# Variants of a minibinder against a DUF4936 family protein

The target is a DUF4936 family protein: MMNCYIYFKADSSLEADILKAEKQLQQLLMSQHQIRSRVQRRPAATGEPHTWMEVYHDVPVGFDNLLNRVLEQTLFADLQYSERHIEYFLDVDVCA

The starting minibinder is: MSELIRESRALVTRESAERFVENAGPGEKPVPWISEDEEDPGTPYYVYLEEDEDGIYLNVFVER

Structure prediction before any mutation:
């Protein structure tokens, strides 16, 4: 099973805005493509940026292009954050 | 009663592992990621790297 992990950093003052954008993204991915996603945040020390992670399980071929097209429909188009790092991992212990 | 349930275990490259350490932080122990999902808010996910003789693995556990 091919999973996709996306992580980026954003200023902590943007927490509410990023969360809103992530919620939009989750809703659009489900409504348009039936792709379920999870969003996680790593808390940071005062003054340090937050790290955000999006987790997608069992992604289709061409997921990166699909995701980019959906991102343009969200508040992410107007927000400033670090480069989105994309990692594709193959689970080694997943049964069937 | 809470328990840690393995969500995934994936073989990763050293380059991916190094990038993850940069973002996940160091620590002598895993630092949890906090779910922001509406269906599961606040749930801790423990994401950490482990190296053995077979390779480098990214482990994900959820506390339920």
């Amino acid at each position: 099973m091919m999973n996709c992990y996306i992580y980026f950093k954003a200023d902590s003052s943007l927490e509410a805005d990023i969360l809103k954008a992530e919620k939009q993204l989750q809703q659009l991915l489900m409504s348009q493509h039936q792709i379920r996603s999870r969003v996680q945040r790593r808390p940071a020390a005062t003054g340090e940026p937050h790290t955000w992670m999006e987790v997608y399980h069992d992604v289709p071929v061409g997921f990166d292009n699909l995701l980019n097209r959906v991102l343009e429909q969200t508040l992410f188009a107007d927000l400033q954050y670090s480069e989105r790092h994309i990692e594709y991992f193959l689970d080694v212990d997943v049964c069937a | 009663m809470s328990e840690l349930i393995r969500e995934s275990r994936a073989l990763v490259t050293r380059e991916s592992a190094e990038r993850f350490v940069e973002n996940a932080g160091p620590g002598e122990k895993p630092v949890p990621w906090i779910s922001e999902d509406e269906e599961d808010p606040g749930t801790p996910y423990y994401v950490y790297l482990e190296e053995d003789e077979d390779g480098i693995y990214l482990n994900v556990f959820v506390e339920r």

All structures and changes in binding described here are computed predictions, not measurements.

Trial 1. With V31T, Y57F and N59L, predicted binding is essentially unchanged from the starting design, which remains the template. T31 rests against target R42 as the valine does, F57 keeps the tyrosine's contact with target V92, and position 59 makes no lasting contact either way. Elsewhere, binder R6 gains a salt bridge to target D93, while binder Y45 loses its hydrogen bond to target R38.

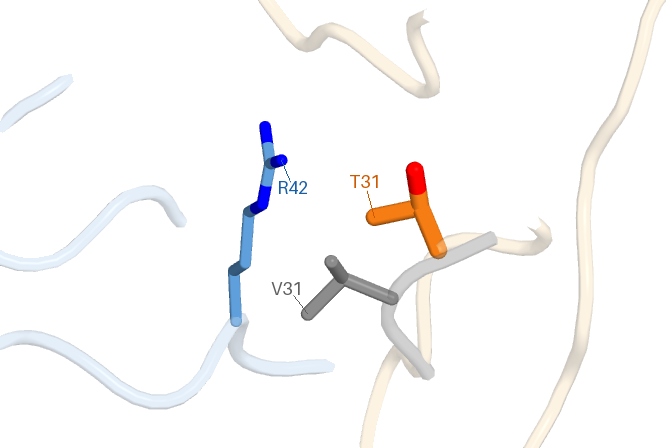
V31T beside target R42, with the old side chain gray, the new one orange and the target blue. Each close-up shows one of several predicted models, with close polar atoms joined by dashes; the text goes by what most predictions agree on, which may be fewer bonds.

Trial 2. The verdict on V31T with E36M is improved predicted binding. In the loop at 36, methionine gives up a salt bridge to target R41 but removes a like charge near target E15 and adds packing on target Q40 and W52. T31 only grazes target R42. Neither mutation can be credited separately, and both enter the template.

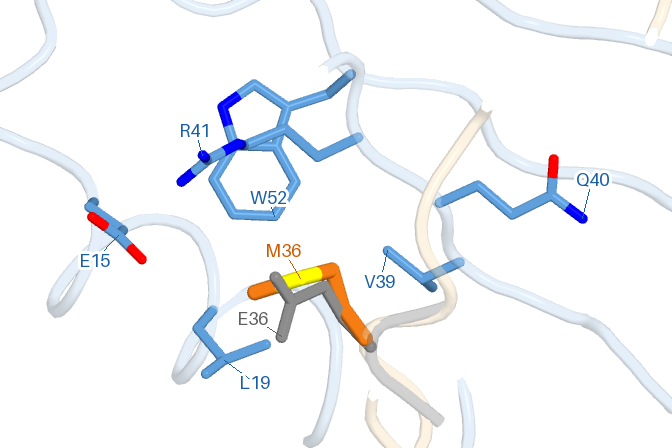
E36M among target E15, L19, V39, Q40, R41 and W52.

Trial 3. Combining V12T, W33T and M36D seems to hurt predicted binding badly. No reliable complex emerges, so only the old contacts guide us: V12 lies on target F89, W33 spreads across target Q40 to R42 and T51 to M53, and M36 reaches target L19 and W52. Making all three more polar probably sacrifices too much packing.

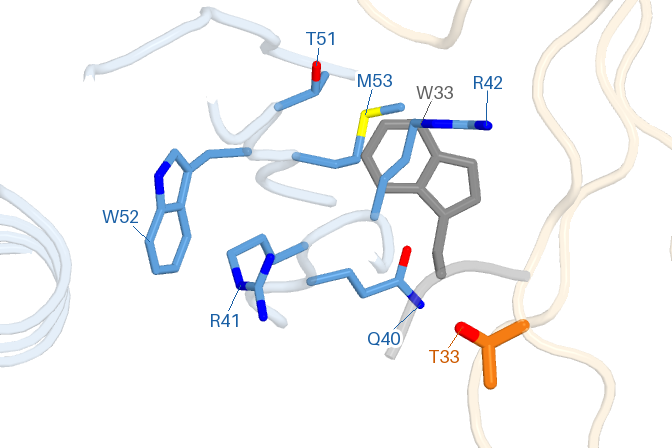
W33T with target Q40 to R42 and T51 to M53.

Trial 4. For R6F, predicted binding is about level with the template. The arginine, on the first strand, has no steady partner here, whereas phenylalanine reaches target V94. That extra hydrophobic contact apparently adds little, and the template keeps R6.

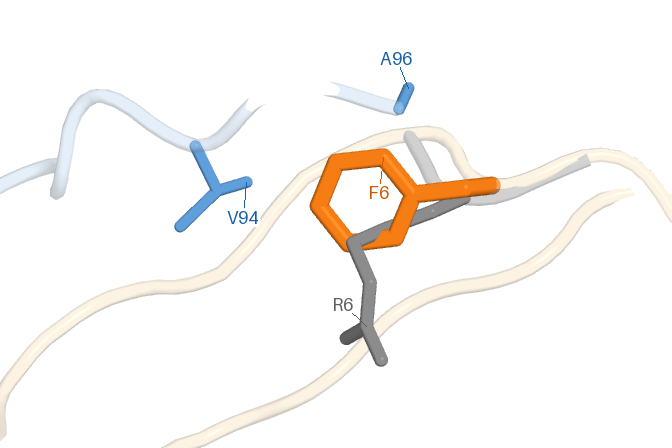
R6F near target V94 and A96.

Trial 5. The verdict on A10L is stronger predicted binding. Alanine touches only target F89, while leucine spans target Y5, F89 and D91, and neighbouring binder S8 and R9 gain hydrogen bonds to D91. The longer side chain probably fills space against the target's sheet, outweighing a lost hydrogen bond between binder S16 and target E87. L10 joins the template.

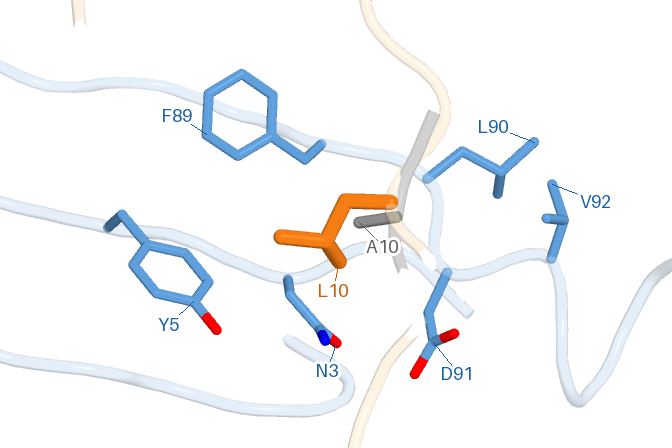
A10L against target N3, Y5 and F89 to V92.

Trial 6. Together, R6H, S8N and D37F appear to hurt in the prediction. H6 loses the salt bridge that R6 now makes to target D93, and N8 touches target D91 without the serine's hydrogen bond. F37 lies against target E22, K23 and Q26 but forfeits the aspartate's hydrogen bonds to target Q26 and the V39 backbone. The new packing presumably fails to repay these polar losses.

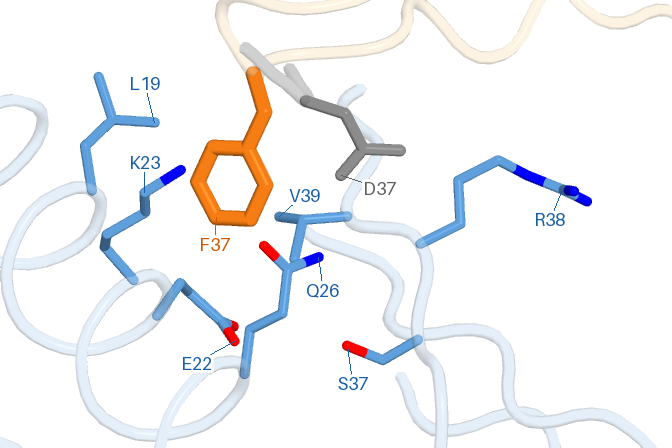
D37F near target E22, K23, Q26, R38 and V39.

Trial 7. With R6V, A24V and P32V, predicted binding falls far below the template, and the binder cannot be placed with confidence. In the template, R6 pairs with target D93, while A24 and P32 both hydrogen-bond through their backbones to target R42. Branched valines might disturb that close approach, but the cause is unresolved.

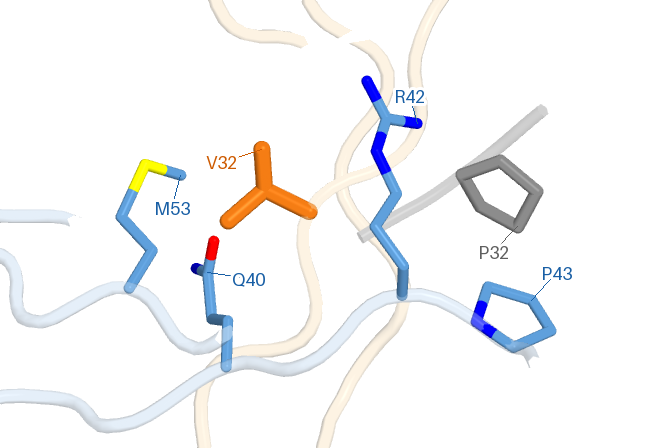
P32V laid onto the template's pose, with target Q40, R42, P43 and M53.

Trial 8. The verdict on M36E with Y57F is little change in predicted binding. Glutamate recovers its salt bridge to target R41, at the price of sitting near target E15 and losing contact with target Q40 and W52. F57 still meets target V92. The gains and losses may roughly cancel, and the template stays as it is.

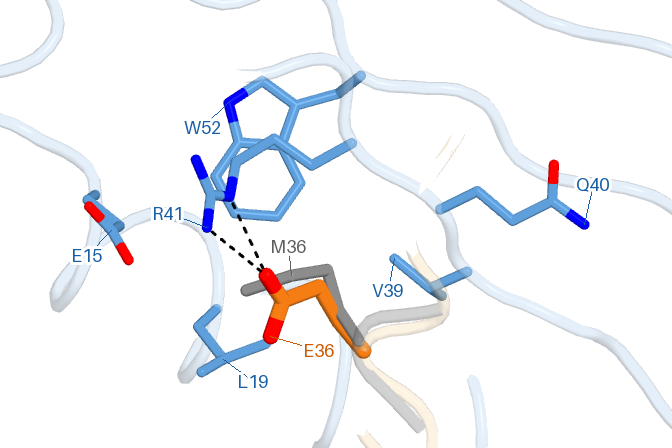
M36E among target E15, L19, V39, Q40, R41 and W52.

Trial 9. Y57F alone seems to do nothing to predicted binding and is not kept. Either ring sits against target V92, so the hydroxyl looks dispensable. Read alongside trial 8, this suggests that glutamate and methionine are about equally acceptable at binder position 36 in this background.

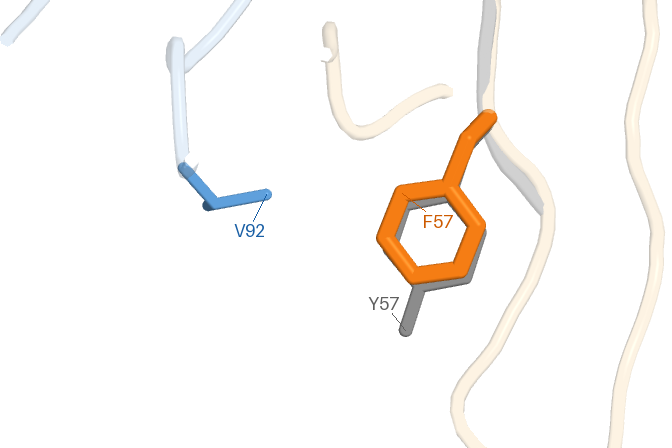
Y57F beside target V92.

Trial 10. With F20L, P26I and M36E, predicted binding improves on the template. L20 keeps contact with target Y7 but lets go of target M53. I26 merely brushes target R42 and M53, without the proline's backbone hydrogen bond to R42, and E36 again trades packing for the salt bridge to target R41. Meanwhile, binder L10 reaches target N3, and binder S16 engages target E87 and F89. The binder's helix may be seating better, though no single mutation can take the credit. All three are carried forward.

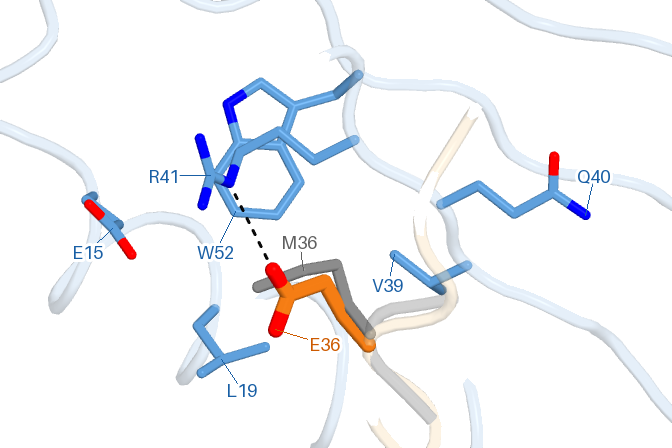
M36E with target E15, L19, V39, Q40, R41 and W52.

Trial 11. The verdict on P32D is much the same predicted binding. Proline and aspartate both only skim target R42 and P43, and the new charge forms no salt bridge. The position is probably too peripheral for this swap to matter, and P32 stays.

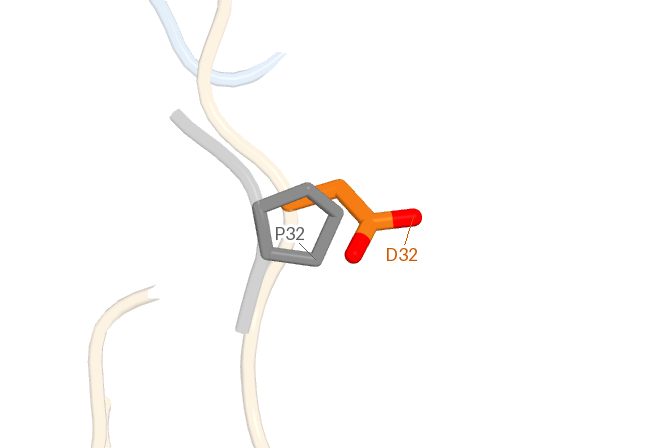
P32D, with no target residue close enough to be drawn.

Trial 12. The combination of V12F, D37S and E38A seems to hurt predicted binding severely. F12 leaves the valine's spot on target F89 for target M2, Y88 and L90. S37 holds the backbone of target V39 but loses target Q26 and R38, and A38 cannot replace the glutamate's salt bridge to target K23. Either added bulk at 12 or the stripped acidic loop could be responsible.

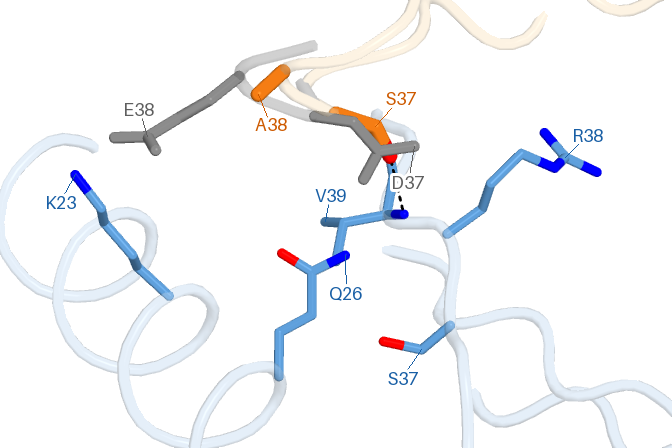
D37S and E38A with target K23, Q26 and S37 to V39.

Trial 13. For L20W, A24W and W33H, predicted binding is greatly weakened relative to the template. Both new tryptophans extend well beyond target Y7, W20 to target Y5 and F89 among others, and W24 to target K9 and H85. H33 hydrogen-bonds to target Q40 and R42 but no longer covers target R41 and T51. More contacts need not mean a better fit: the helix may be crowded, and histidine may be too small at 33.

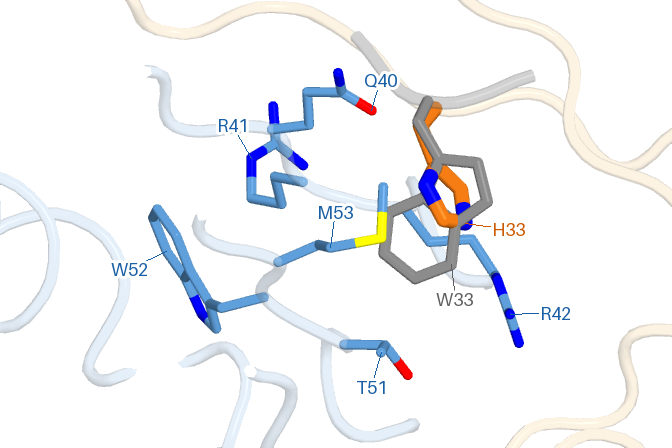
W33H with target Q40 to R42 and T51 to M53.

Trial 14. The verdict on R9I with Y45E is sharply reduced predicted binding, with no trustworthy model of the complex. In the template, R9 pairs backbone to backbone with target V92 and lies along target D93, while Y45 hydrogen-bonds to target R38 and leans on target Q40. Losing a positive charge beside an acidic stretch, or the tyrosine's ring and hydroxyl, could each be costly.

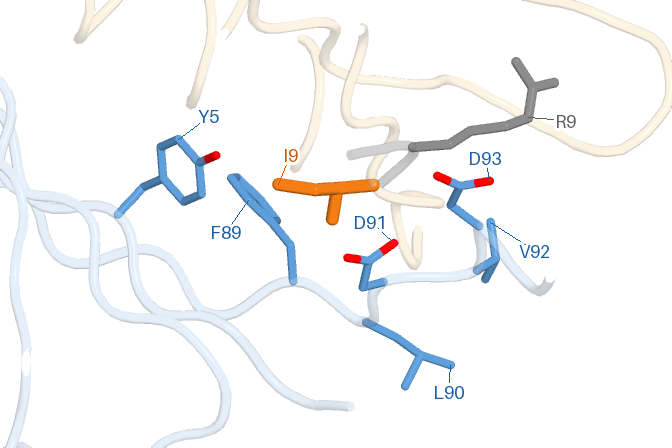
R9I laid onto the template's pose, with target Y5 and F89 to D93.

Trial 15. The S16F mutation seems to hurt predicted binding a great deal. Phenylalanine still touches target E87 and F89 but cannot make the serine's hydrogen bond to E87. The binder's first strand also loses contacts with target H57, D91 and V92, suggesting that the ring is too large and shifts the surrounding interface.

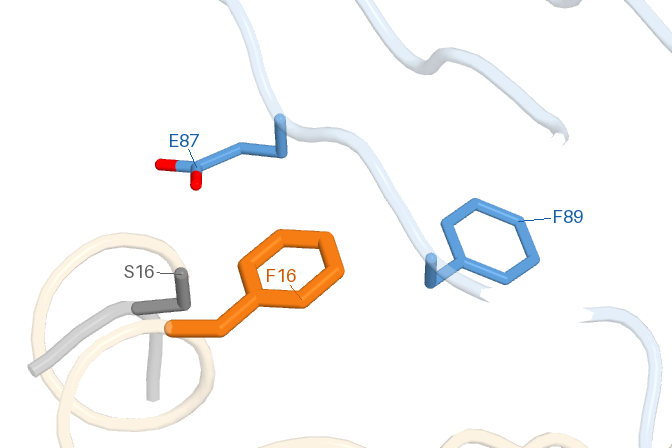
S16F against target E87 and F89.

Trial 16. With R6K, E7Y and A24Y, predicted binding is far weaker than the template's. K6 forms a salt bridge with target D93, which R6 here only touches, but tyrosine at binder position 7 replaces the salt bridge to target R38 with hydrogen bonds to target R38 and H57. Y24 keeps the alanine's contacts and adds target T51 and H85. The contacts do not readily explain so large a drop, though the lost charge pair or bulk at 24 may contribute.

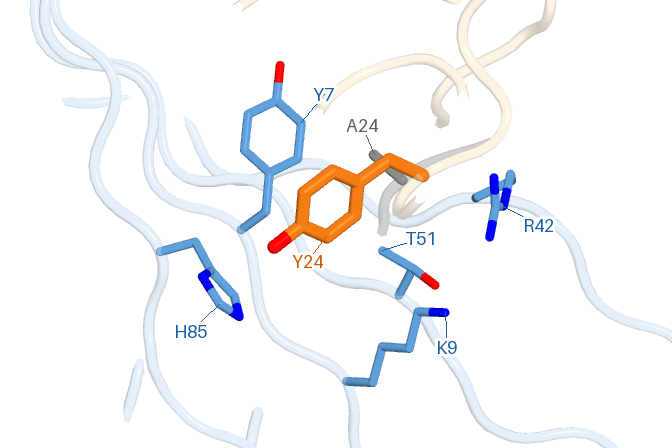
A24Y among target Y7, K9, R42, T51 and H85.

The best design is the template from trial 10, which carries A10L, F20L, P26I and V31T and is predicted to bind far better than the start: MSELIRESRLLVTRESAERLVENAGIGEKPTPWISEDEEDPGTPYYVYLEEDEDGIYLNVFVER

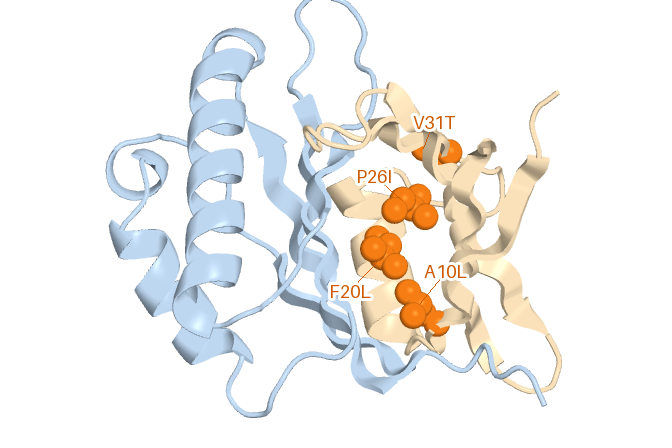
The final complex, with the target pale blue, the binder pale orange and side chains that differ from the start as orange spheres.

For this target, the predictions favor a binder that makes backbone pairings in two places: binder R9 and L11 with target V92 and L90, and binder I34 and E36 with target R41 and V39. The clearest side-chain preferences, from single mutations, are leucine over alanine at binder position 10, against target Y5 and F89, and a small hydrogen-bonding serine over phenylalanine at 16, facing target E87.

Less directly, the combined mutations favor keeping the binder's broad aromatic W33, its R9 and Y45, and compact residues at 12 and 24. They also favor acidic side chains at binder positions 7, 37 and 38, facing target R38, Q26 and K23 respectively. Binder position 36 accepts glutamate or methionine, and 57 accepts tyrosine or phenylalanine. The changes to avoid, by these predictions, are large rings at 16 and 24 on the binder's helix, a smaller residue at 33, and giving up the acidic loop's polar contacts at 37 and 38.